The target is a DUF2934 domain-containing protein from Bradyrhizobium.

Target sequence: MDERQKIEHQIELATRAAALVKDETTVQRFRTFAEELKQKLLRMMRRGKVRARAYELWEQAGRPVDRDVEFWLEAERQIDEERDQRRLSDSSDKR

Starting antibody Fv, numbered sequentially along each chain: VH: EVQLVQSGAEVKKPGASVKVSCKASGYTFTLYPIHWVRQAPGQGLEWIGYINKRFDFSTYRRKFQGRVTMTADTSTSTVYMELSSLRSEDTAVYYCARTNAFRNYFQYWGQGTLVTVSS VL: DVQVTQSPSSLSASVGDRVTITCRSSQSSSNSNGHSFLSWYLHKPGKAPQLLIYEVSNLQSGVPDRFSGSGSGTDFTLTISSLQPEDFATYYCQQSHDDLITFGQGTKVEIK

Modelled complex:
């Protein structure tokens, strides 16, 4: 099981545990843990998308030796813009 | 010039923890991951994991999961690796090393920190 | 998990000899464009490892051109065309796969 799948499984377990427990303090502990794991998963997924995009840009530029930071920063900009556009579209749909 | 300067040698007893520092200079600290690699006496190089402060993300090799924690302090450009529940087989020289921003080969290495775990 | 095996584990050679070290991986590290993330390091006791070759065949700045790398897929080779006294050391290949790093077990090169 890769790290992404492990985190997804832990989120599911914590979410189900919160639904089965009656003690409110324990419920909040499970929900907080699940939310922290969801944020970790989001950071891991973003990093993967940014890295994949940086490789694409670097390949397209002819695999230059000393320009990694340039491609990384541009990849971040593109991935974040794509994410922000999806959030705006999703918010519009929910109105 | 890129430099990675590590803290000094440590002697620990089994069951203790050790925290090794790696101070980076000569580049934009948050743009590059810092990895940790160790070599026990008579053994090869063994990758431990990395931290990337830009993504607030750490990954560890499975055998170290639960015993290692990596943190970073951007105000001092310093990475820390803490290894807990030490055993004699954790005796090794511990290196911090920096890759390129997204291509994983280690261009720059710290000088190494000897950690000795003995009864 | 990816396993990386070097061959031989050790060798003895004389100054001036051609030395060949192989590195085999249980999985290809190539991306969809065939680019491989395999590197070679030199390591001497009491010193930090030194990058020799990155991404199969690229010579790191400041490394003598007697060092060369080749290979593809799962099989890679480091060659030292004319061994010098300063070249006795342990050599490691290193593969990257999905941000995970694996080193070969090392090849110790000893001078006769």
């Amino acid at each position: 099981m890769d790290e992404r799948q492990k985190i997804e499984h832990q989120i599911e377990l914590a979410t189900r545990a919160a639904a089965l427990v009656k003690d409110e303090t324990t419920v909040q502990r499970f929900r907080t843990f699940a939310e922290e794991l969801k944020q970790k998963l989001l950071r891991m997924m973003r990093r993967g998308k940014v890295r994949a995009r940086a490789y694409e840009l670097w390949e397209q530029a002819g695999r230059p030796v000393d320009r990694d930071v340039e491609f990384w920063l541009e990849a971040e900009r593109q991935i974040d813009e794509e994410r922000d556009q999806r959030r705006l579209s999703d918010s519009s749909d929910k109105r | 010039e890129v430099q990675l300067v590590q803290s000094g040698a440590e002697v620990k007893k089994p069951g203790a923890s050790v925290k090794v520092s790696c101070k980076a200079s000569g580049y934009t600290f948050t743009l590059y991951p810092i990895h940790w690699v160790r070599q026990a006496p008579g053994q090869g190089l063994e990758w431990i994991g990395y931290i990337n402060k830009r993504f607030d993300f750490s990954t560890y090799r499975r055998k170290f999961q639960g015993r290692v924690t990596m943190t970073a302090d951007t105000s001092t450009s310093t990475v820390y690796m803490e290894l807990s529940s030490l055993r004699s087989e954790d005796t090794a020289v511990y290196y911090c090393a920096r890759t390129n921003a997204f291509r994983n080969y280690f261009q720059y290495w710290g000088q190494g920190t000897l950690v000795t775990v003995s009864s | 998990d990816v396993q990386v095996t070097q061959s031989p584990s050790s060798l003895s050679a004389s100054v001036g000899d051609r030395v060949t070290i192989t590195c085999r991986s249980s999985q290809s590290s190539s991306n969809s464009n065939g680019h491989s993330f395999l590197s070679w390091y030199l390591h001497k006791p009491g010193k930090a490892p030194q990058l020799l070759i990155y991404e199969v065949s690229n010579l790191q700045s400041g490394v003598p051109d007697r060092f060369s790398g080749s290979g593809s897929g799962t099989d890679f080779t480091l060659t030292i065309s004319s061994l010098q006294p300063e070249d006795f050391a342990t050599y490691y290949c290193q593969q990257s796969h999905d941000d995970l790093i694996t080193f070969g077990q090392g090849t110790k090169v000893e001078i006769k």

All structures and effects described here are predicted by computation, and none has been checked by experiment.

The first candidate changes N to H at VH position 100, F to L at VH position 102 and H to Y at VL position 35, and is predicted to bind more weakly than the starting design. Originally, VH N100 rests against target D68, VH F102 nestles among target residues including Y55, W58 and W72, and VL H35 hydrogen-bonds to target R63. The altered antibody cannot be placed reliably, so its contacts offer no explanation.

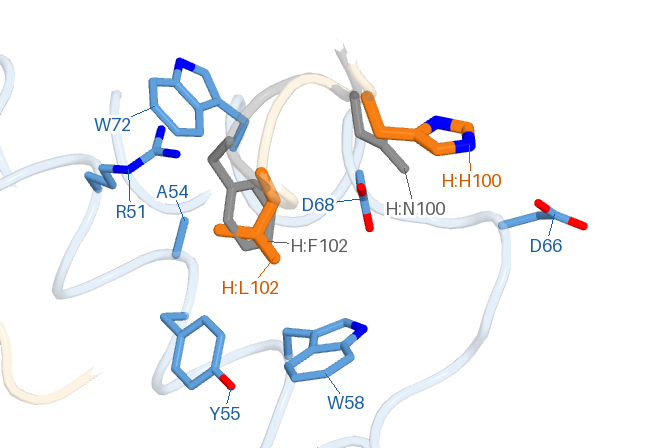
F to L at VH 102 and N to H at VH 100 near target Y55, W58, D68 and W72, with old side chains gray, new ones orange and target residues blue. The close-ups each come from a single predicted structure, whose polar contacts are dashed; only those that persist from model to model count as bonds in the text.

With F to Y at VH position 55, the modelled interaction gets stronger. In CDR-H2, phenylalanine lies against target R47, V50 and W72. Tyrosine keeps the R47 and W72 contacts, trades V50 for R46, hydrogen-bonds to W72 and E76, and adds a backbone hydrogen bond with R43. Its hydroxyl probably satisfies polar groups while the ring preserves packing, outweighing losses such as the VH R103 salt bridge to target D68. This becomes the best design so far.

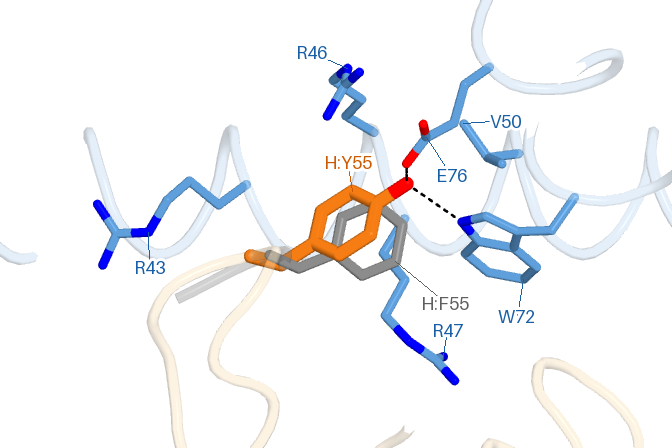
F to Y at VH 55, with target R43, R46, R47, W72 and E76.

The next candidate combines three VH changes, R to K at position 54, Y to R at position 55 and N to S at position 100, and is predicted to bind far more weakly. VH K54 retains the salt bridge to target E76, and VH S100 hydrogen-bonds to target D68, but VH R55 finds no stable partner. Replacing a ring with a positive charge near target R43, R46 and R47 is a plausible cause, though not an isolated one.

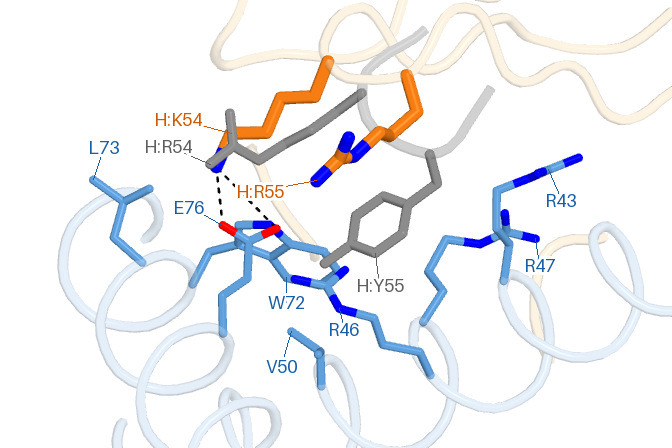
Y to R at VH 55 and R to K at VH 54, with target R47, W72 and E76.

Changing R to Y at VH position 54, N to I at VL position 31 and N to R at VL position 33 makes the modelled interaction much weaker. A hydrogen bond and packing replace the salt bridge from VH 54 to target E76. In CDR-L1, VL 31 loses its marginal contact with target Y55, and VL 33 leaves target E59 to graze A52.

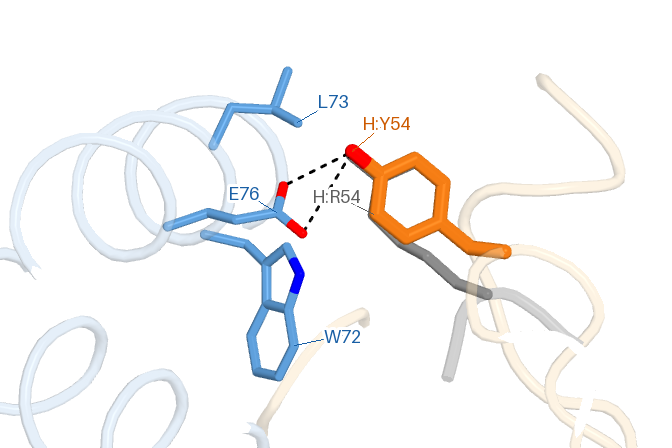
R to Y at VH 54, with target W72, L73 and E76.

When R to Y at VH position 54 is made alone, the candidate is again predicted to bind far more weakly, so the VL changes are not needed for a large loss. Tyrosine still reaches target E76, but a neutral hydrogen bond appears to be a poor substitute for charge pairing. Neighbouring VH Y55 and D56 also lose their backbone hydrogen bonds with target R43, suggesting that the loop shifts.

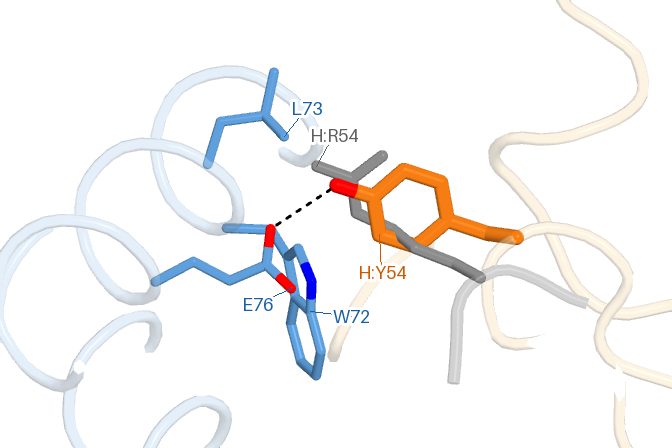
R to Y at VH 54 beside target W72, L73 and E76.

A change of A to N at VH position 101, in CDR-H3, leaves predicted binding about the same. Asparagine keeps the packing against target D68 and reaches W72, but alanine's backbone hydrogen bond with D68 disappears. Gain and loss may cancel, and alanine stays.

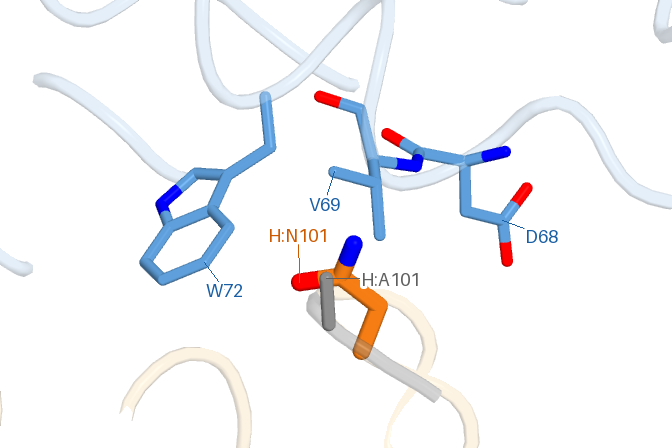
A to N at VH 101, with target D68, V69 and W72.

The modelled interaction is essentially unchanged by N to D at position 52, A to P at position 101 and F to L at position 102, all in VH. VH D52 turns a glancing contact with target R47 into a salt bridge. VH P101 exchanges target D68 for V69 and W72, while VH L102 keeps most of phenylalanine's packing but loses target F71 and the backbone hydrogen bond with R51. These trades seem to balance, and none is retained.

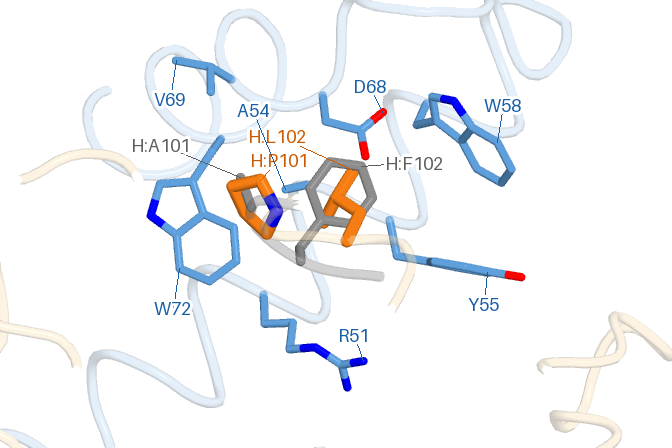
F to L at VH 102 and A to P at VH 101, with target R51, W58, V69 and W72.

A candidate with Y to Q at VH position 55, D to I at VH position 56 and H to W at VL position 35 is predicted to bind more weakly. Of tyrosine's contacts, glutamine keeps only the hydrogen bond to target E76. VH I56 lets go of target R43, and VL W35 merely brushes target Y55, where histidine lay against both Y55 and W58. Hydrogen bonding without the ring may be insufficient at VH 55, although any of these changes could contribute.

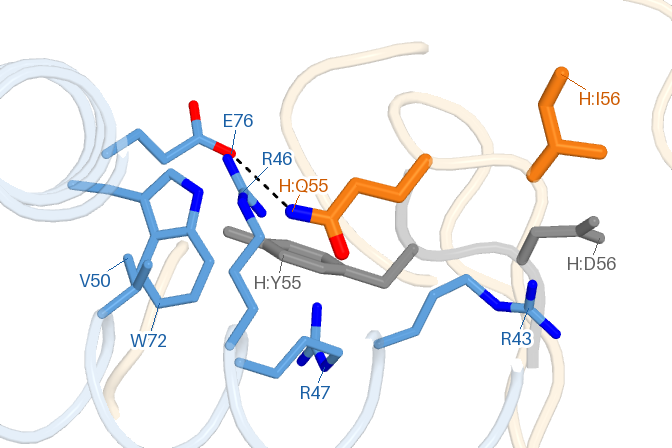
Y to Q at VH 55 and D to I at VH 56, with target R43, R47 and E76.

After R to L at VH position 103, N to F at VL position 31 and E to V at VL position 55, the modelled interaction gets weaker. Leucine preserves arginine's packing against target Y55 and W58, and VL F31 and V55 firm up marginal contacts with those respective residues. These local contacts do not explain the decline, which may instead reflect CDR-H2 losing its backbone hydrogen bonds with target R43 and its contact with R46.

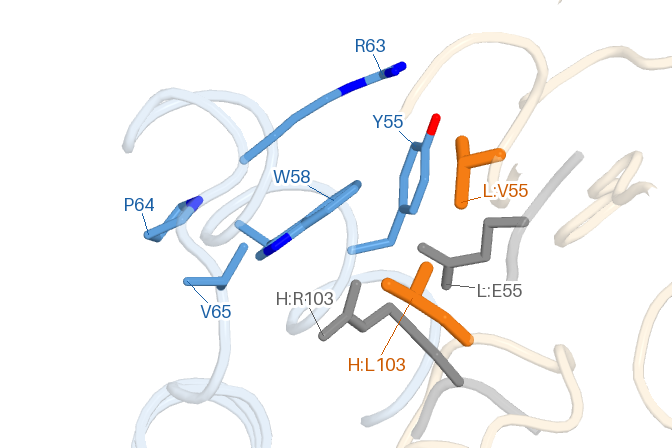
R to L at VH 103 and E to V at VL 55, with target Y55, W58 and R63.

Changing Y to I at VL position 54 makes no appreciable difference to predicted binding. Neither side chain engages the target consistently from this framework position, which probably explains the tolerance. Tyrosine remains.

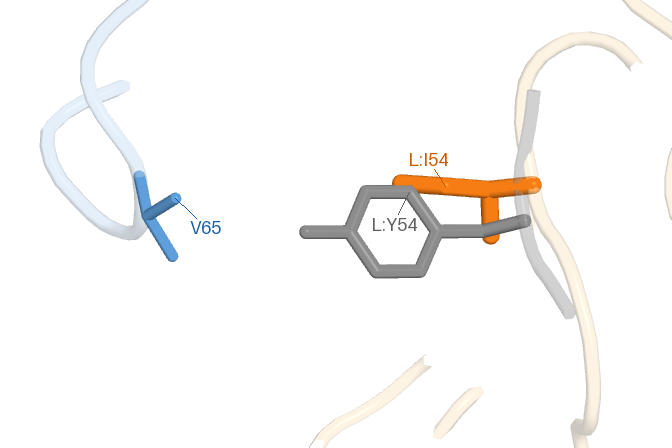
Y to I at VL 54, with target V65.

With R to K at VH position 103, the modelled interaction holds steady. Lysine lies against target Y55 and W58 as arginine does, consistent with both offering a long, positively charged side chain. The change is not adopted.

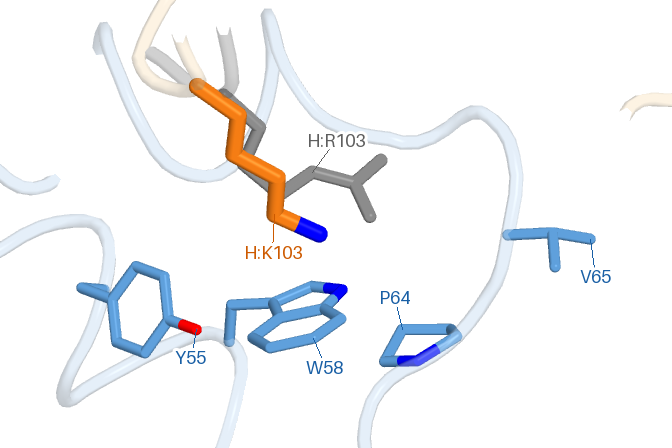
R to K at VH 103, with target Y55 and W58.

The candidate carrying A to L at VH position 101, F to L at VH position 102 and H to K at VL position 35 is predicted to bind more tightly. VH L101 gives up the backbone hydrogen bond with target D68 but extends its packing to V69 and W72. VH L102 loses target Y55 and F71 while keeping A54, W58, D68, W72 and the backbone hydrogen bond with R51. VL K35 leaves target Y55 and W58 without finding a lasting partner.

Elsewhere, salt bridges form from VH R103 to target D68 and from VL E55 to target R63, although VL D98 approaches the like-charged target D2. Broader hydrophobic coverage by VH L101 is a reasonable explanation, but no change is tested alone. All three pass into the new best design so far.

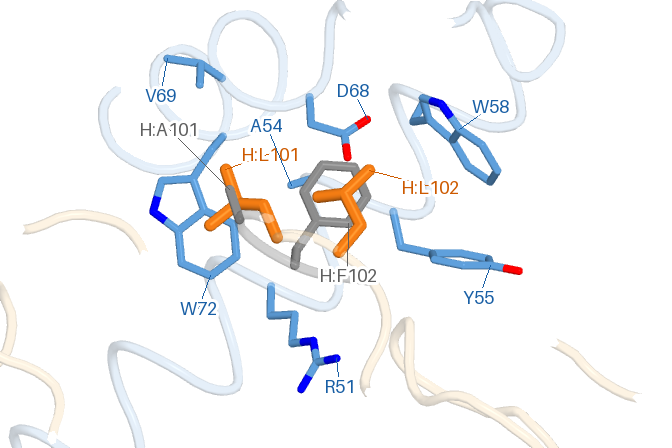
F to L at VH 102 and A to L at VH 101, with target W58, D68, V69 and W72.

On this background, N to P at VH position 104 leaves predicted binding much as it is. Asparagine only skims target R51, so little is presumably lost when proline makes no stable contact. VL K35 gains a salt bridge to target E59 as VH R103 loses its own to target D68. Asparagine is kept.

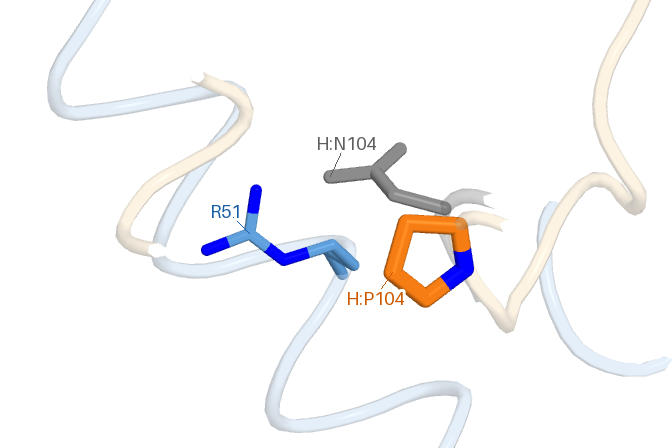
N to P at VH 104, with target R51.

A candidate with T to E at VH position 99 is predicted to bind about as tightly as the best design so far, and is set aside. Threonine has no regular target partner, whereas glutamate forms salt bridges with target R47 and R51. Both already pair with VL D99, and the cost of stripping water from another carboxylate may offset the added attraction.

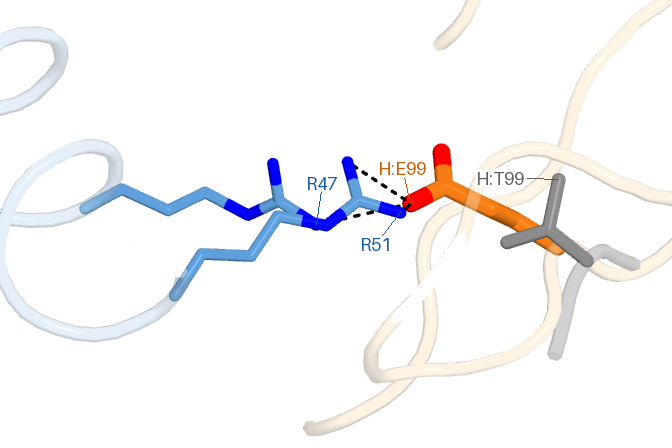
T to E at VH 99, with target R47 and R51.

For R to N at VH position 103, the modelled interaction stays about level, and arginine is retained. Asparagine gives up the packing against target Y55 and W58 and the salt bridge to D68. New contacts from VH Y32 to target D68 and from VH D56 to target R43 may compensate.

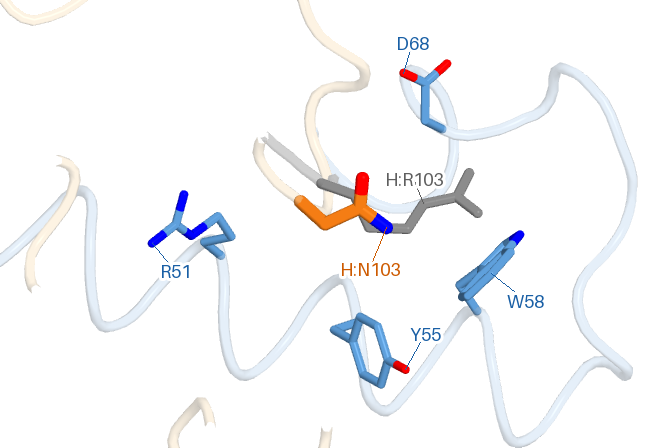
R to N at VH 103, with target Y55, W58 and D68.

The best design overall carries F to Y at VH position 55, A to L at VH position 101, F to L at VH position 102 and H to K at VL position 35. It is predicted to bind far more tightly than the starting design, with moderate confidence in the modelled interface.

Final sequence: VH: EVQLVQSGAEVKKPGASVKVSCKASGYTFTLYPIHWVRQAPGQGLEWIGYINKRYDFSTYRRKFQGRVTMTADTSTSTVYMELSSLRSEDTAVYYCARTNLLRNYFQYWGQGTLVTVSS VL: DVQVTQSPSSLSASVGDRVTITCRSSQSSSNSNGKSFLSWYLHKPGKAPQLLIYEVSNLQSGVPDRFSGSGSGTDFTLTISSLQPEDFATYYCQQSHDDLITFGQGTKVEIK

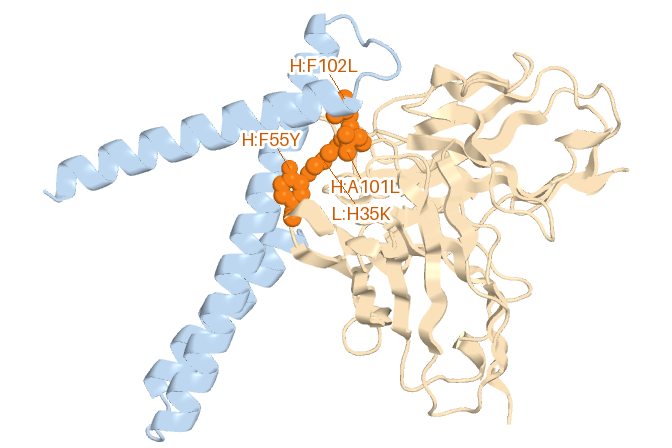
The final complex, with the target pale blue, the binder pale orange and side chains that differ from the start as orange spheres.

The predictions favor an interface carried mainly by CDR-H2 and CDR-H3. In CDR-H2, they favor a positive charge at VH 54 facing target E76, and tyrosine at VH 55 to combine ring packing with hydrogen bonds to target W72 and E76. In CDR-H3, leucines at VH 101 and 102, introduced together with VL K35, suit the hydrophobic surface around target W58, V69 and W72. Acidic VL E55 and D99 complement target arginines, although another acid at VH 99 adds no clear benefit, and VH 103 tolerates lysine or asparagine. The models argue against tyrosine at VH 54 and against combinations that remove the ring at VH 55. They also favor preserving the backbone hydrogen bond between VH D56 and target R43, which is lost in every reliably placed candidate predicted to bind more weakly.